# Designing a nanobody against a DjlA domain protein

The target is the co-chaperone DjlA N-terminal domain-containing protein from a Rhodobiaceae bacterium.

Target sequence: MTLLNPIDAFIYSMTLSAAIDGEISDKKMNHIYYLIESLPIFQSYENKNADTSINTCIELLRADNNPEDLIALIDKSLNRNSKRIAYTLSVEIMMVDQNFTNEKLRLLEIFENIFQIHSLETTAIKHSVKIKYSDLESEIGEI

Starting nanobody, numbered sequentially rather than by an antibody scheme: EVQLVESGGGVVQPGGSLRLSCVASRIIVRNNGMAWYRQTPGNQRDWLATIASDGSTLYADSVKGRFTVSRDNAKNTVYLQMNSLRPEDTALYYCRDVMKDYWGQGTLVTVSS

The predicted pose of the binder on its target:
Amino acid sequence: MTLLNPIDAFIYSMTLSAAIDGEISDKKMNHIYYLIESLPIFQSYENKNADTSINTCIELLRADNNPEDLIALIDKSLNRNSKRIAYTLSVEIMMVDQNFTNEKLRLLEIFENIFQIHSLETTAIKHSVKIKYSDLESEIGEI
Amino acid sequence: EVQLVESGGGVVQPGGSLRLSCVASRIIVRNNGMAWYRQTPGNQRDWLATIASDGSTLYADSVKGRFTVSRDNAKNTVYLQMNSLRPEDTALYYCRDVMKDYWGQGTLVTVSS
């Protein structure tokens, strides 16, 4: 099994997360490209390579119905800090459309278990990203 | 019309080797992810190995280290090299174009003493 460079591992994390509900929506695909173009971790990375990495991830996922194999590949390819980065990117892609499904929650549990990220950190990351994508008129905490 | 044709199956003793071939009737293999599966009667097809369009490979744990998938774009052919064969590897083996969901008819591998 060939390990990924960290940049491809981050792209795989985002792509797998975008695909969990079926086909990747234009909104999620556009957000993947936005993150690649805007985040410092991608500063030297060319967009043309992103299309190849995204397509490869989709091919691997479609051939094998078990996302754990891809998440295990990502895990083996990243150090501890980079796993936190990959997890954060995955959460952001899952929450960009504000549609929380059981499939998304289940996939996040698989990431958390394989990456071995402490529950206080995963809770903080999910809360921060949820706030980022909250509706200005959301009143769950305000009655 | 695209057809995938598997070949190279046969009878082999435990510990033996076989190389399966999957030939495309048109130029499809070059730019598509291709995967190998196997099936025993009455069961669903099991995924074994994938070779992606960029050459990346992934293997099921059951065959990792024993099986190798490769591609020859000049021949429009994908190979599955199977080493250290076991009786439980006895099955009908299929190749698949993953994105277009084309399947071959299969080639039979029998591993028996």

All structures and binding effects here are predicted from computer models, not measured.

## The CDR loops and the target surface

Problem: Would the L58Y, V98E, M99R variant bind the target more weakly than its parent, the starting design, or more strongly?

Solution: Far more weakly, by prediction. In the parent, Leu58 touches target Met1, while Val98 and Met99 in CDR3 lie against target Glu59 and Arg62. The variant has no reliable pose. Its new charges look complementary to that pair, but may cost more in lost packing than they repay. The starting design stays the parent.

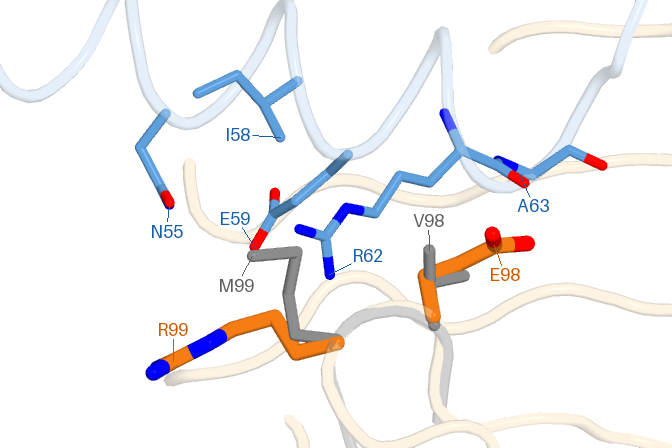
M99R and V98E overlaid on the parent's pose near target Glu59 and Arg62, with old side chains gray, new ones orange and target residues blue. Dashes in these pictures mark polar contacts in a single prediction; the text follows the consensus of the predictions, so the two can differ.

Problem: Is N31S with S56V an upgrade over the parent for binding?

Solution: Yes, it is a predicted upgrade. Binder Ser56 only grazes target Tyr12 and Thr56, whereas Val56 rests against target Thr2 and Leu4, and neighboring binder Thr57 gains hydrogen bonds to Thr2. Binder Ser31 makes no lasting contact, so the nonpolar valine seems the likelier contributor, though neither substitution is tested alone. This variant becomes the parent.

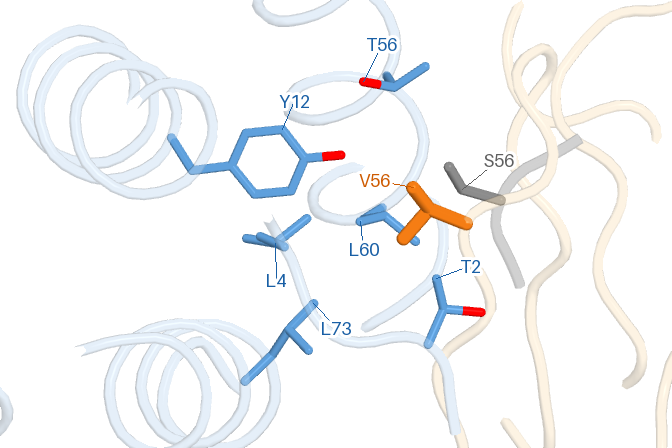
S56V with target Thr2, Leu4, Tyr12 and Thr56.

Problem: How does D54E with L58F look for binding?

Solution: Poor; predicted binding deteriorates. Binder Glu54 keeps contact with target Thr56 and reaches Thr52, but brings its negative charge near target Glu59. Binder Leu58, which in this parent sits against target Leu60, Asp69 and Leu73, loses the latter two as phenylalanine. Repulsion and a poorly fitting ring may both contribute, and neither substitution is kept.

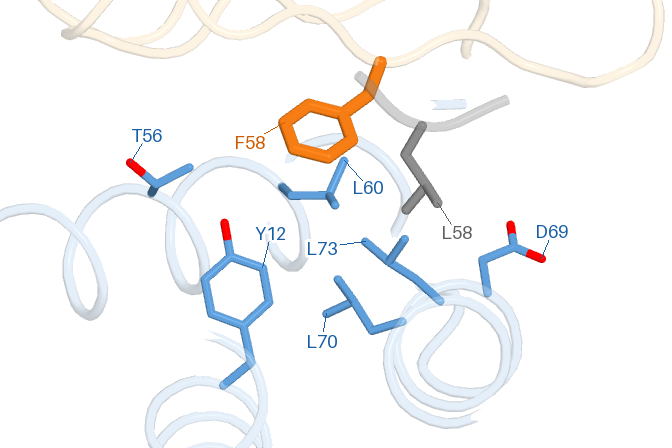
L58F among target Thr56, Leu60, Asp69 and Leu73.

## Along the target helix at Glu59

Problem: Do G33R and T50I weaken the interaction between binder and target?

Solution: Yes, they greatly weaken the modelled interaction. In the parent, the Gly33 backbone hydrogen-bonds to target Glu59, and Thr50 leans on target Leu60 and Ala63. The variant cannot be placed with confidence. A long arginine may not fit where the backbone comes so close to the helix. The parent stands.

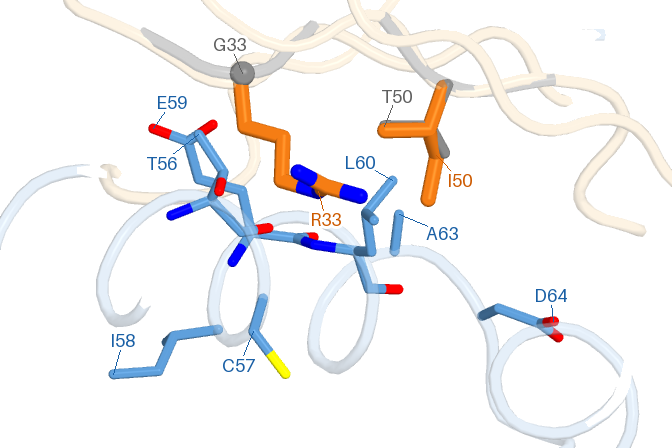
G33R and T50I superimposed on the parent's pose, beside target Glu59, Leu60 and Ala63.

Problem: If the binder carried G33S and A52V, would its binding get stronger?

Solution: No, it is expected to weaken sharply. Binder Gly33 and Ala52 meet target Glu59 and Thr56, about one helical turn apart. Both additions are modest, yet no dependable pose emerges, which suggests little spare room along this face. Both are discarded.

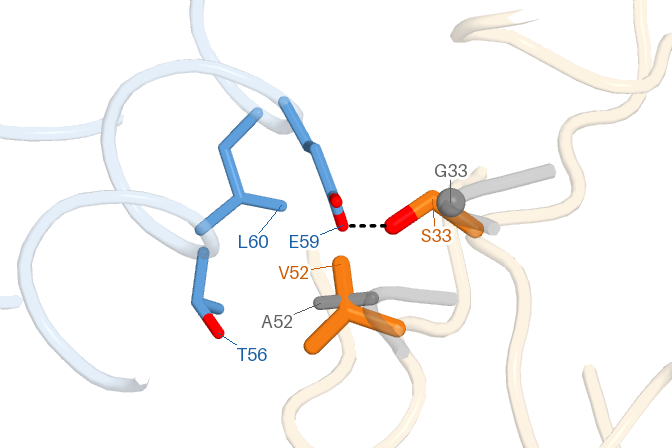
A52V and G33S with target Thr56, Glu59 and Leu60.

Problem: Do Y59R and R96Q leave the binder's affinity intact?

Solution: No, predicted affinity drops. Binder position 59 only skims target Met1 and Asp69 with either side chain. Binder Arg96, however, hydrogen-bonds to the backbone of target Arg62, and the shorter glutamine holds no steady contact. That loss, along with reduced contact at target Ala63 and Thr2, may explain the drop. The parent is retained.

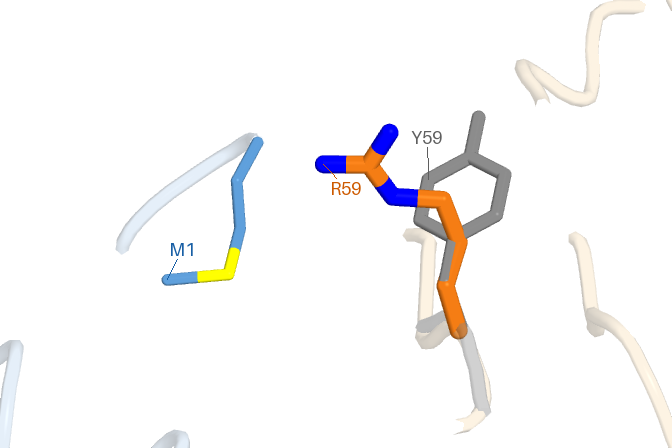
Y59R beside target Met1.

Problem: Would the S53R, V98L variant bind more weakly than the parent, or more strongly?

Solution: Much more weakly, the prediction says. Binder Ser53 hydrogen-bonds to target Glu59, and arginine turns this into a salt bridge, while binder Leu98 trades packing against target Arg62 for a backbone hydrogen bond. Elsewhere, binder Val56 loses target Thr2 and Leu4, and binder Trp47 loses target Asp69. The larger side chains may gain local bonds at the expense of overall fit, and neither is kept.

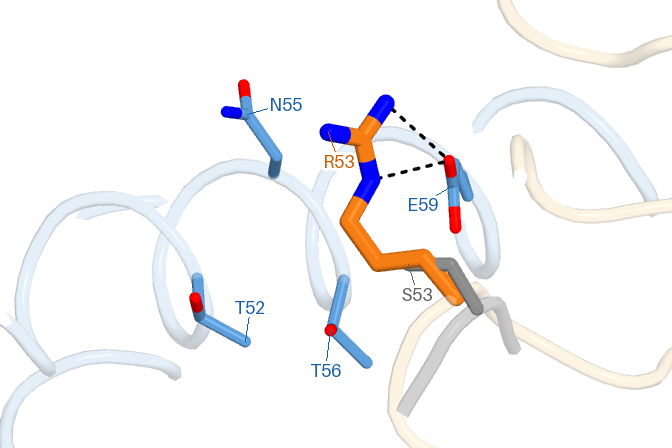
S53R with target Asn55, Thr56 and Glu59.

## CDR2, CDR3 and their CDR1 neighbors

Problem: Are V56L, L58Y and M99L together an upgrade over the parent?

Solution: No, they are a large predicted downgrade. The binder shifts away from its contacts around target Leu60 and Ala63. Its Leu56 now meets target Lys126, its Tyr58 target Phe100 and Lys130, and its Leu99 target Glu109. Extra bulk in CDR2 may spoil the original fit, although the substitutions cannot be judged separately. The parent is unchanged.

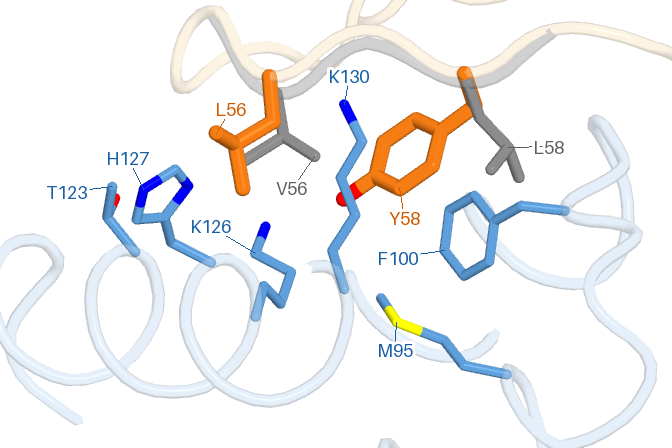
L58Y and V56L near target Phe100, Lys126 and Lys130, with the parent overlaid on the variant's pose.

Problem: How does S53V with L58P look for binding?

Solution: Very poor; computed binding deteriorates steeply, and no trustworthy pose is found. Valine lacks the hydroxyl that binder Ser53 offers target Glu59. Proline constrains the backbone and probably cannot reproduce leucine's reach toward target Leu60 and Leu73. Neither goes forward.

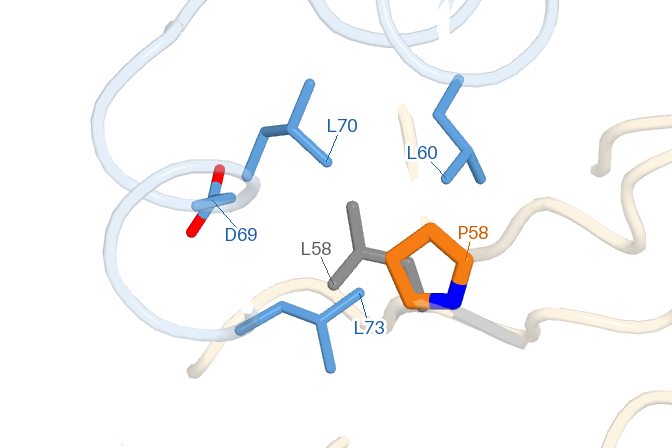
L58P placed on the parent's pose, with target Leu60, Asp69 and Leu73.

Problem: Do N32D and M99L weaken the interaction?

Solution: No, the modelled interaction tightens. Binder residue 32 only brushes target Glu59 before and after. Binder Leu99 keeps methionine's contacts with target Glu59 and Arg62 but gives up Ile58. In CDR2, Asp54 gains target Thr52 while Val56 loses target Leu4. These contacts do not clearly explain the gain. Both substitutions enter the new parent.

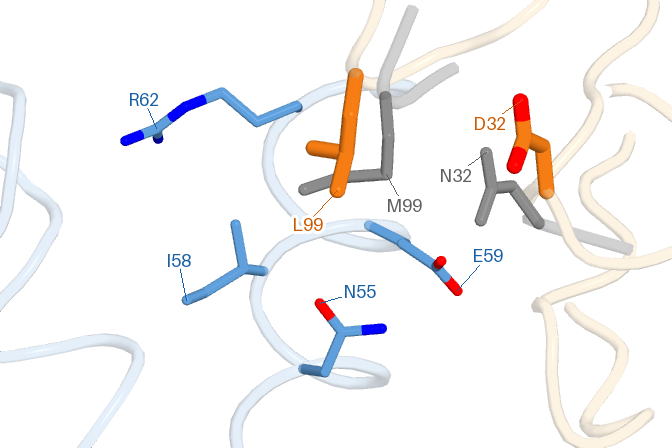
M99L and N32D with target Ile58, Glu59 and Arg62.

Problem: If the binder carried A52L, V56S and L99M, would its binding get stronger?

Solution: No, it is predicted to weaken greatly, with no settled pose. Ser56 and Met99 restore residues of the starting binder, which does dock, so suspicion falls on Leu52. It may be too large for the space that alanine occupies against target Thr56. All three are dropped.

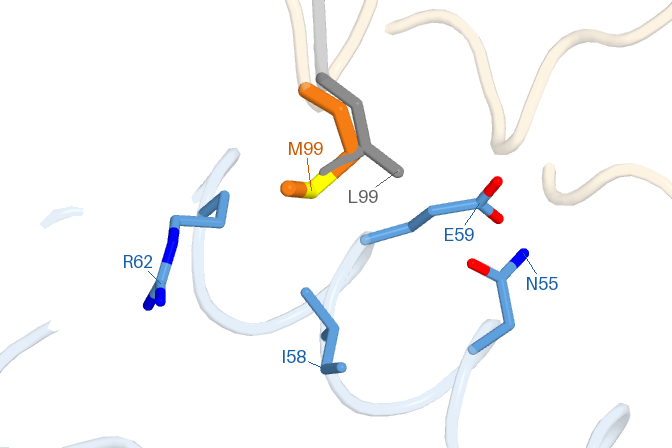
L99M overlaid on the parent's pose, near target Ile58, Glu59 and Arg62.

Problem: Do G33R and A52N leave affinity intact?

Solution: No, expected affinity falls sharply. The small binder residues facing target Glu59 and Thr56 are again enlarged, and again no reliable pose results. Both replacements can form hydrogen bonds, but that probably helps little if they hold the loops off the helix. The parent stays.

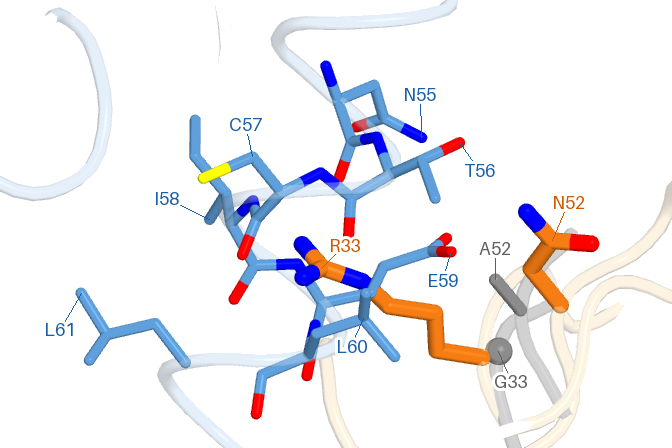
G33R and A52N set on the parent's pose, with target Thr56, Glu59 and Leu60.

Problem: Would the A35V, S53A variant bind more weakly than the parent, or more strongly?

Solution: Far more weakly, by prediction, and its placement is uncertain. Alanine removes the hydroxyl through which binder Ser53 bonds to target Asn55 and Glu59. Binder Ala35 hardly reaches target Ala63, and valine there might crowd the nanobody's own structure. Either could be responsible, and neither is adopted.

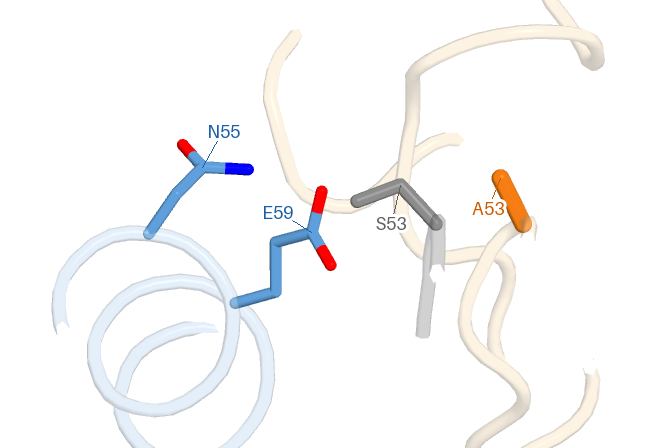
S53A superimposed on the parent's pose, beside target Asn55 and Glu59.

Problem: Is A52G with L58V an upgrade over the parent?

Solution: No, it is a large computed downgrade. Binder Gly52 only grazes target Thr56, where alanine sits snugly. Binder Val58 retains target Leu60 but no longer reaches Asp69 or Leu73. Shrinking these side chains appears to leave the interface underfilled, so the parent remains.

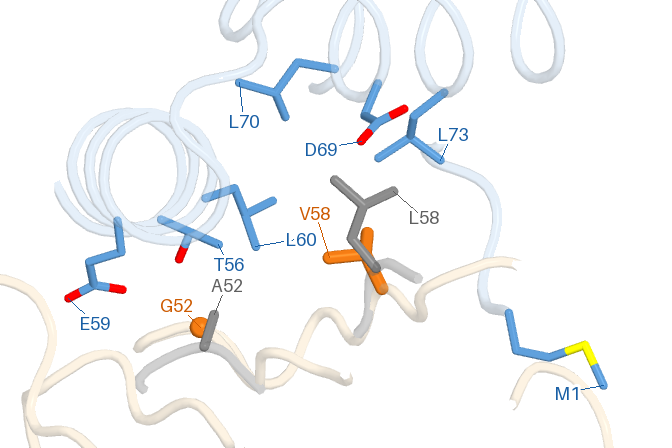
L58V and A52G with target Thr56, Leu60, Asp69 and Leu73.

Problem: How do S31N, D54T and L99F look for binding?

Solution: Promising: predicted binding improves. Binder Thr54 keeps the hydrogen bond and packing with target Thr56 while removing a negative charge from a loop that faces target Glu59. Binder Phe99 offers target Glu59 and Arg62 a broader surface than leucine, and the restored binder Asn31 makes no lasting contact. Less repulsion or better coverage could help, although some packing elsewhere is lost, including binder Ala52 against target Thr56. All three pass into the parent.

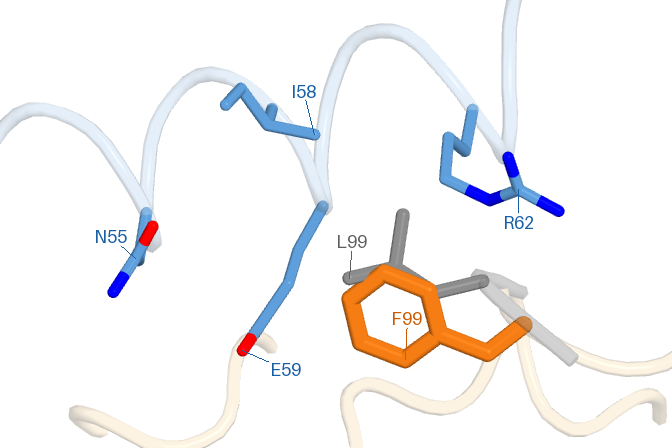
L99F with target Ile58, Glu59 and Arg62.

## The target patches at Leu73 and Ala63

Problem: Do V56L and L58H weaken the interaction?

Solution: Yes, the predicted interaction is much weaker. Binder residue 56 moves from target Thr56 to Thr2 and Leu60. Binder His58 hydrogen-bonds to the backbone of target Asp69 but loses Leu73, and binder Thr54 lets go of target Thr56. The new bond apparently cannot make up for the disturbed CDR2 packing. The parent is kept.

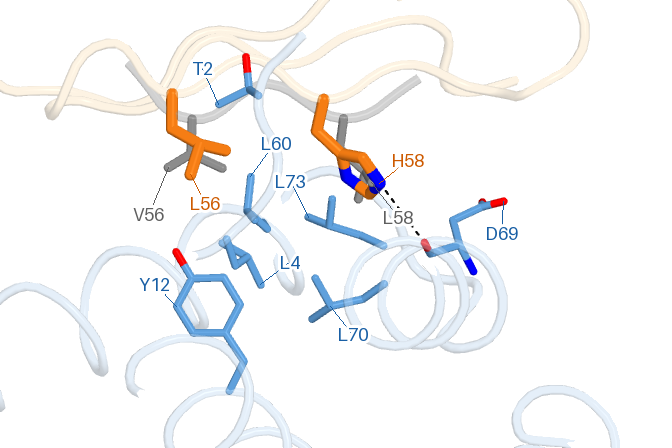
L58H and V56L with target Thr2, Leu60, Asp69 and Leu73.

Problem: If the binder carried G33A and L58K, would its binding get stronger?

Solution: No, modelled binding would weaken greatly. Binder Ala33 presses on target Glu59, which glycine only brushes in this parent. Binder Lys58 forms salt bridges with target Asp64 and Asp69 but leaves Leu73, and binder Trp47 and Thr54 lose packing. The new contacts look attractive, so they explain the result poorly; crowding or the cost of burying a charge may outweigh them. Both substitutions are set aside.

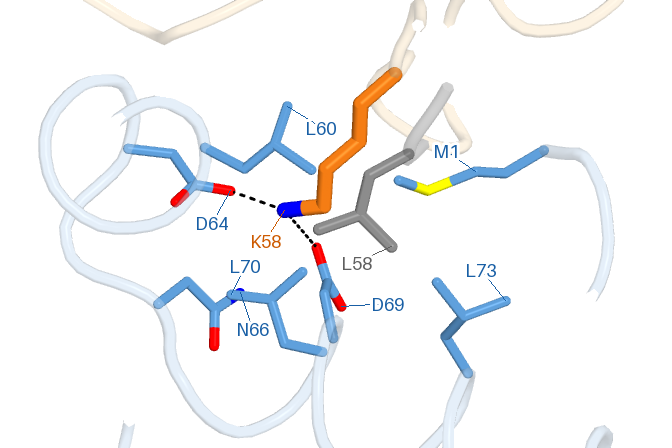
L58K among target Leu60, Asp64, Asp69 and Leu73.

Problem: Do G33K and V98S leave affinity intact?

Solution: No, predicted affinity drops steeply, and no convincing pose is found. Lysine adds bulk beside target Glu59, while serine removes the nonpolar surface that binder Val98 lays against target Glu59 and Ala63. Either may unseat the binder from the helix, and the parent stands.

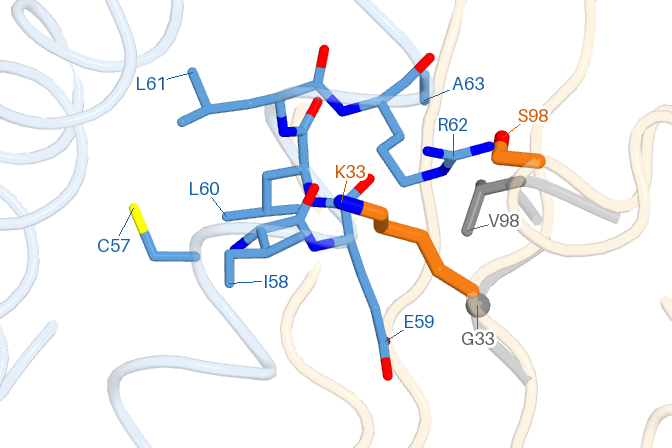
G33K and V98S overlaid on the parent's pose, with target Glu59, Arg62 and Ala63.

## The whole interface

The best design is the variant made with S31N, D54T and L99F. It differs from the start by N32D, D54T, S56V and M99F, and is predicted to bind far better.

Its sequence: EVQLVESGGGVVQPGGSLRLSCVASRIIVRNDGMAWYRQTPGNQRDWLATIASTGVTLYADSVKGRFTVSRDNAKNTVYLQMNSLRPEDTALYYCRDVFKDYWGQGTLVTVSS

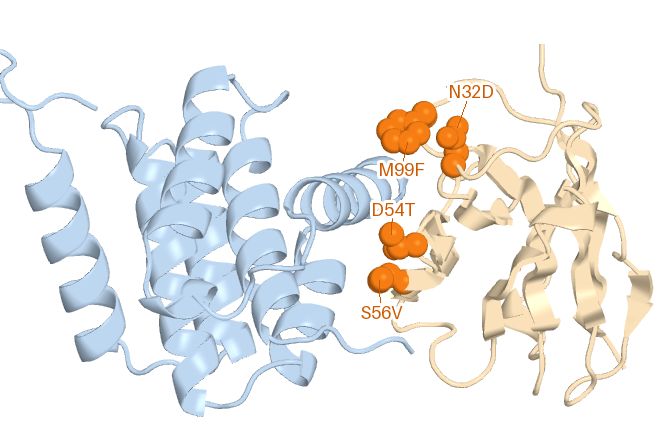
The final complex, with the target pale blue, the binder pale orange and side chains that differ from the start as orange spheres.

The predictions favor a binder that lies close along the target helix from Thr56 to Ala63. Binder Ser53 and Thr54 supply small hydroxyl groups for target Glu59 and Thr56, while binder Arg96 and Tyr37 reach the target backbone at Arg62 and Ala63. Binder Trp47, Thr50 and Val98 pack around that same alanine.

Beside this core, the predictions favor nonpolar binder side chains of particular sizes: valine at 56, leucine at 58 against target Asp69 and Leu73, and leucine or phenylalanine at 99 over target Glu59 and Arg62. Glycine at binder position 33 and alanine at 52 appear to permit the close approach.

They disfavor enlarging binder Gly33, resizing Ala52, replacing Ser53, Leu58 or Val98, and trading packing for salt bridges. Because every variant combines substitutions, these preferences are inferred from recurring patterns, and together they suggest that a close fit matters more here than added charge pairs.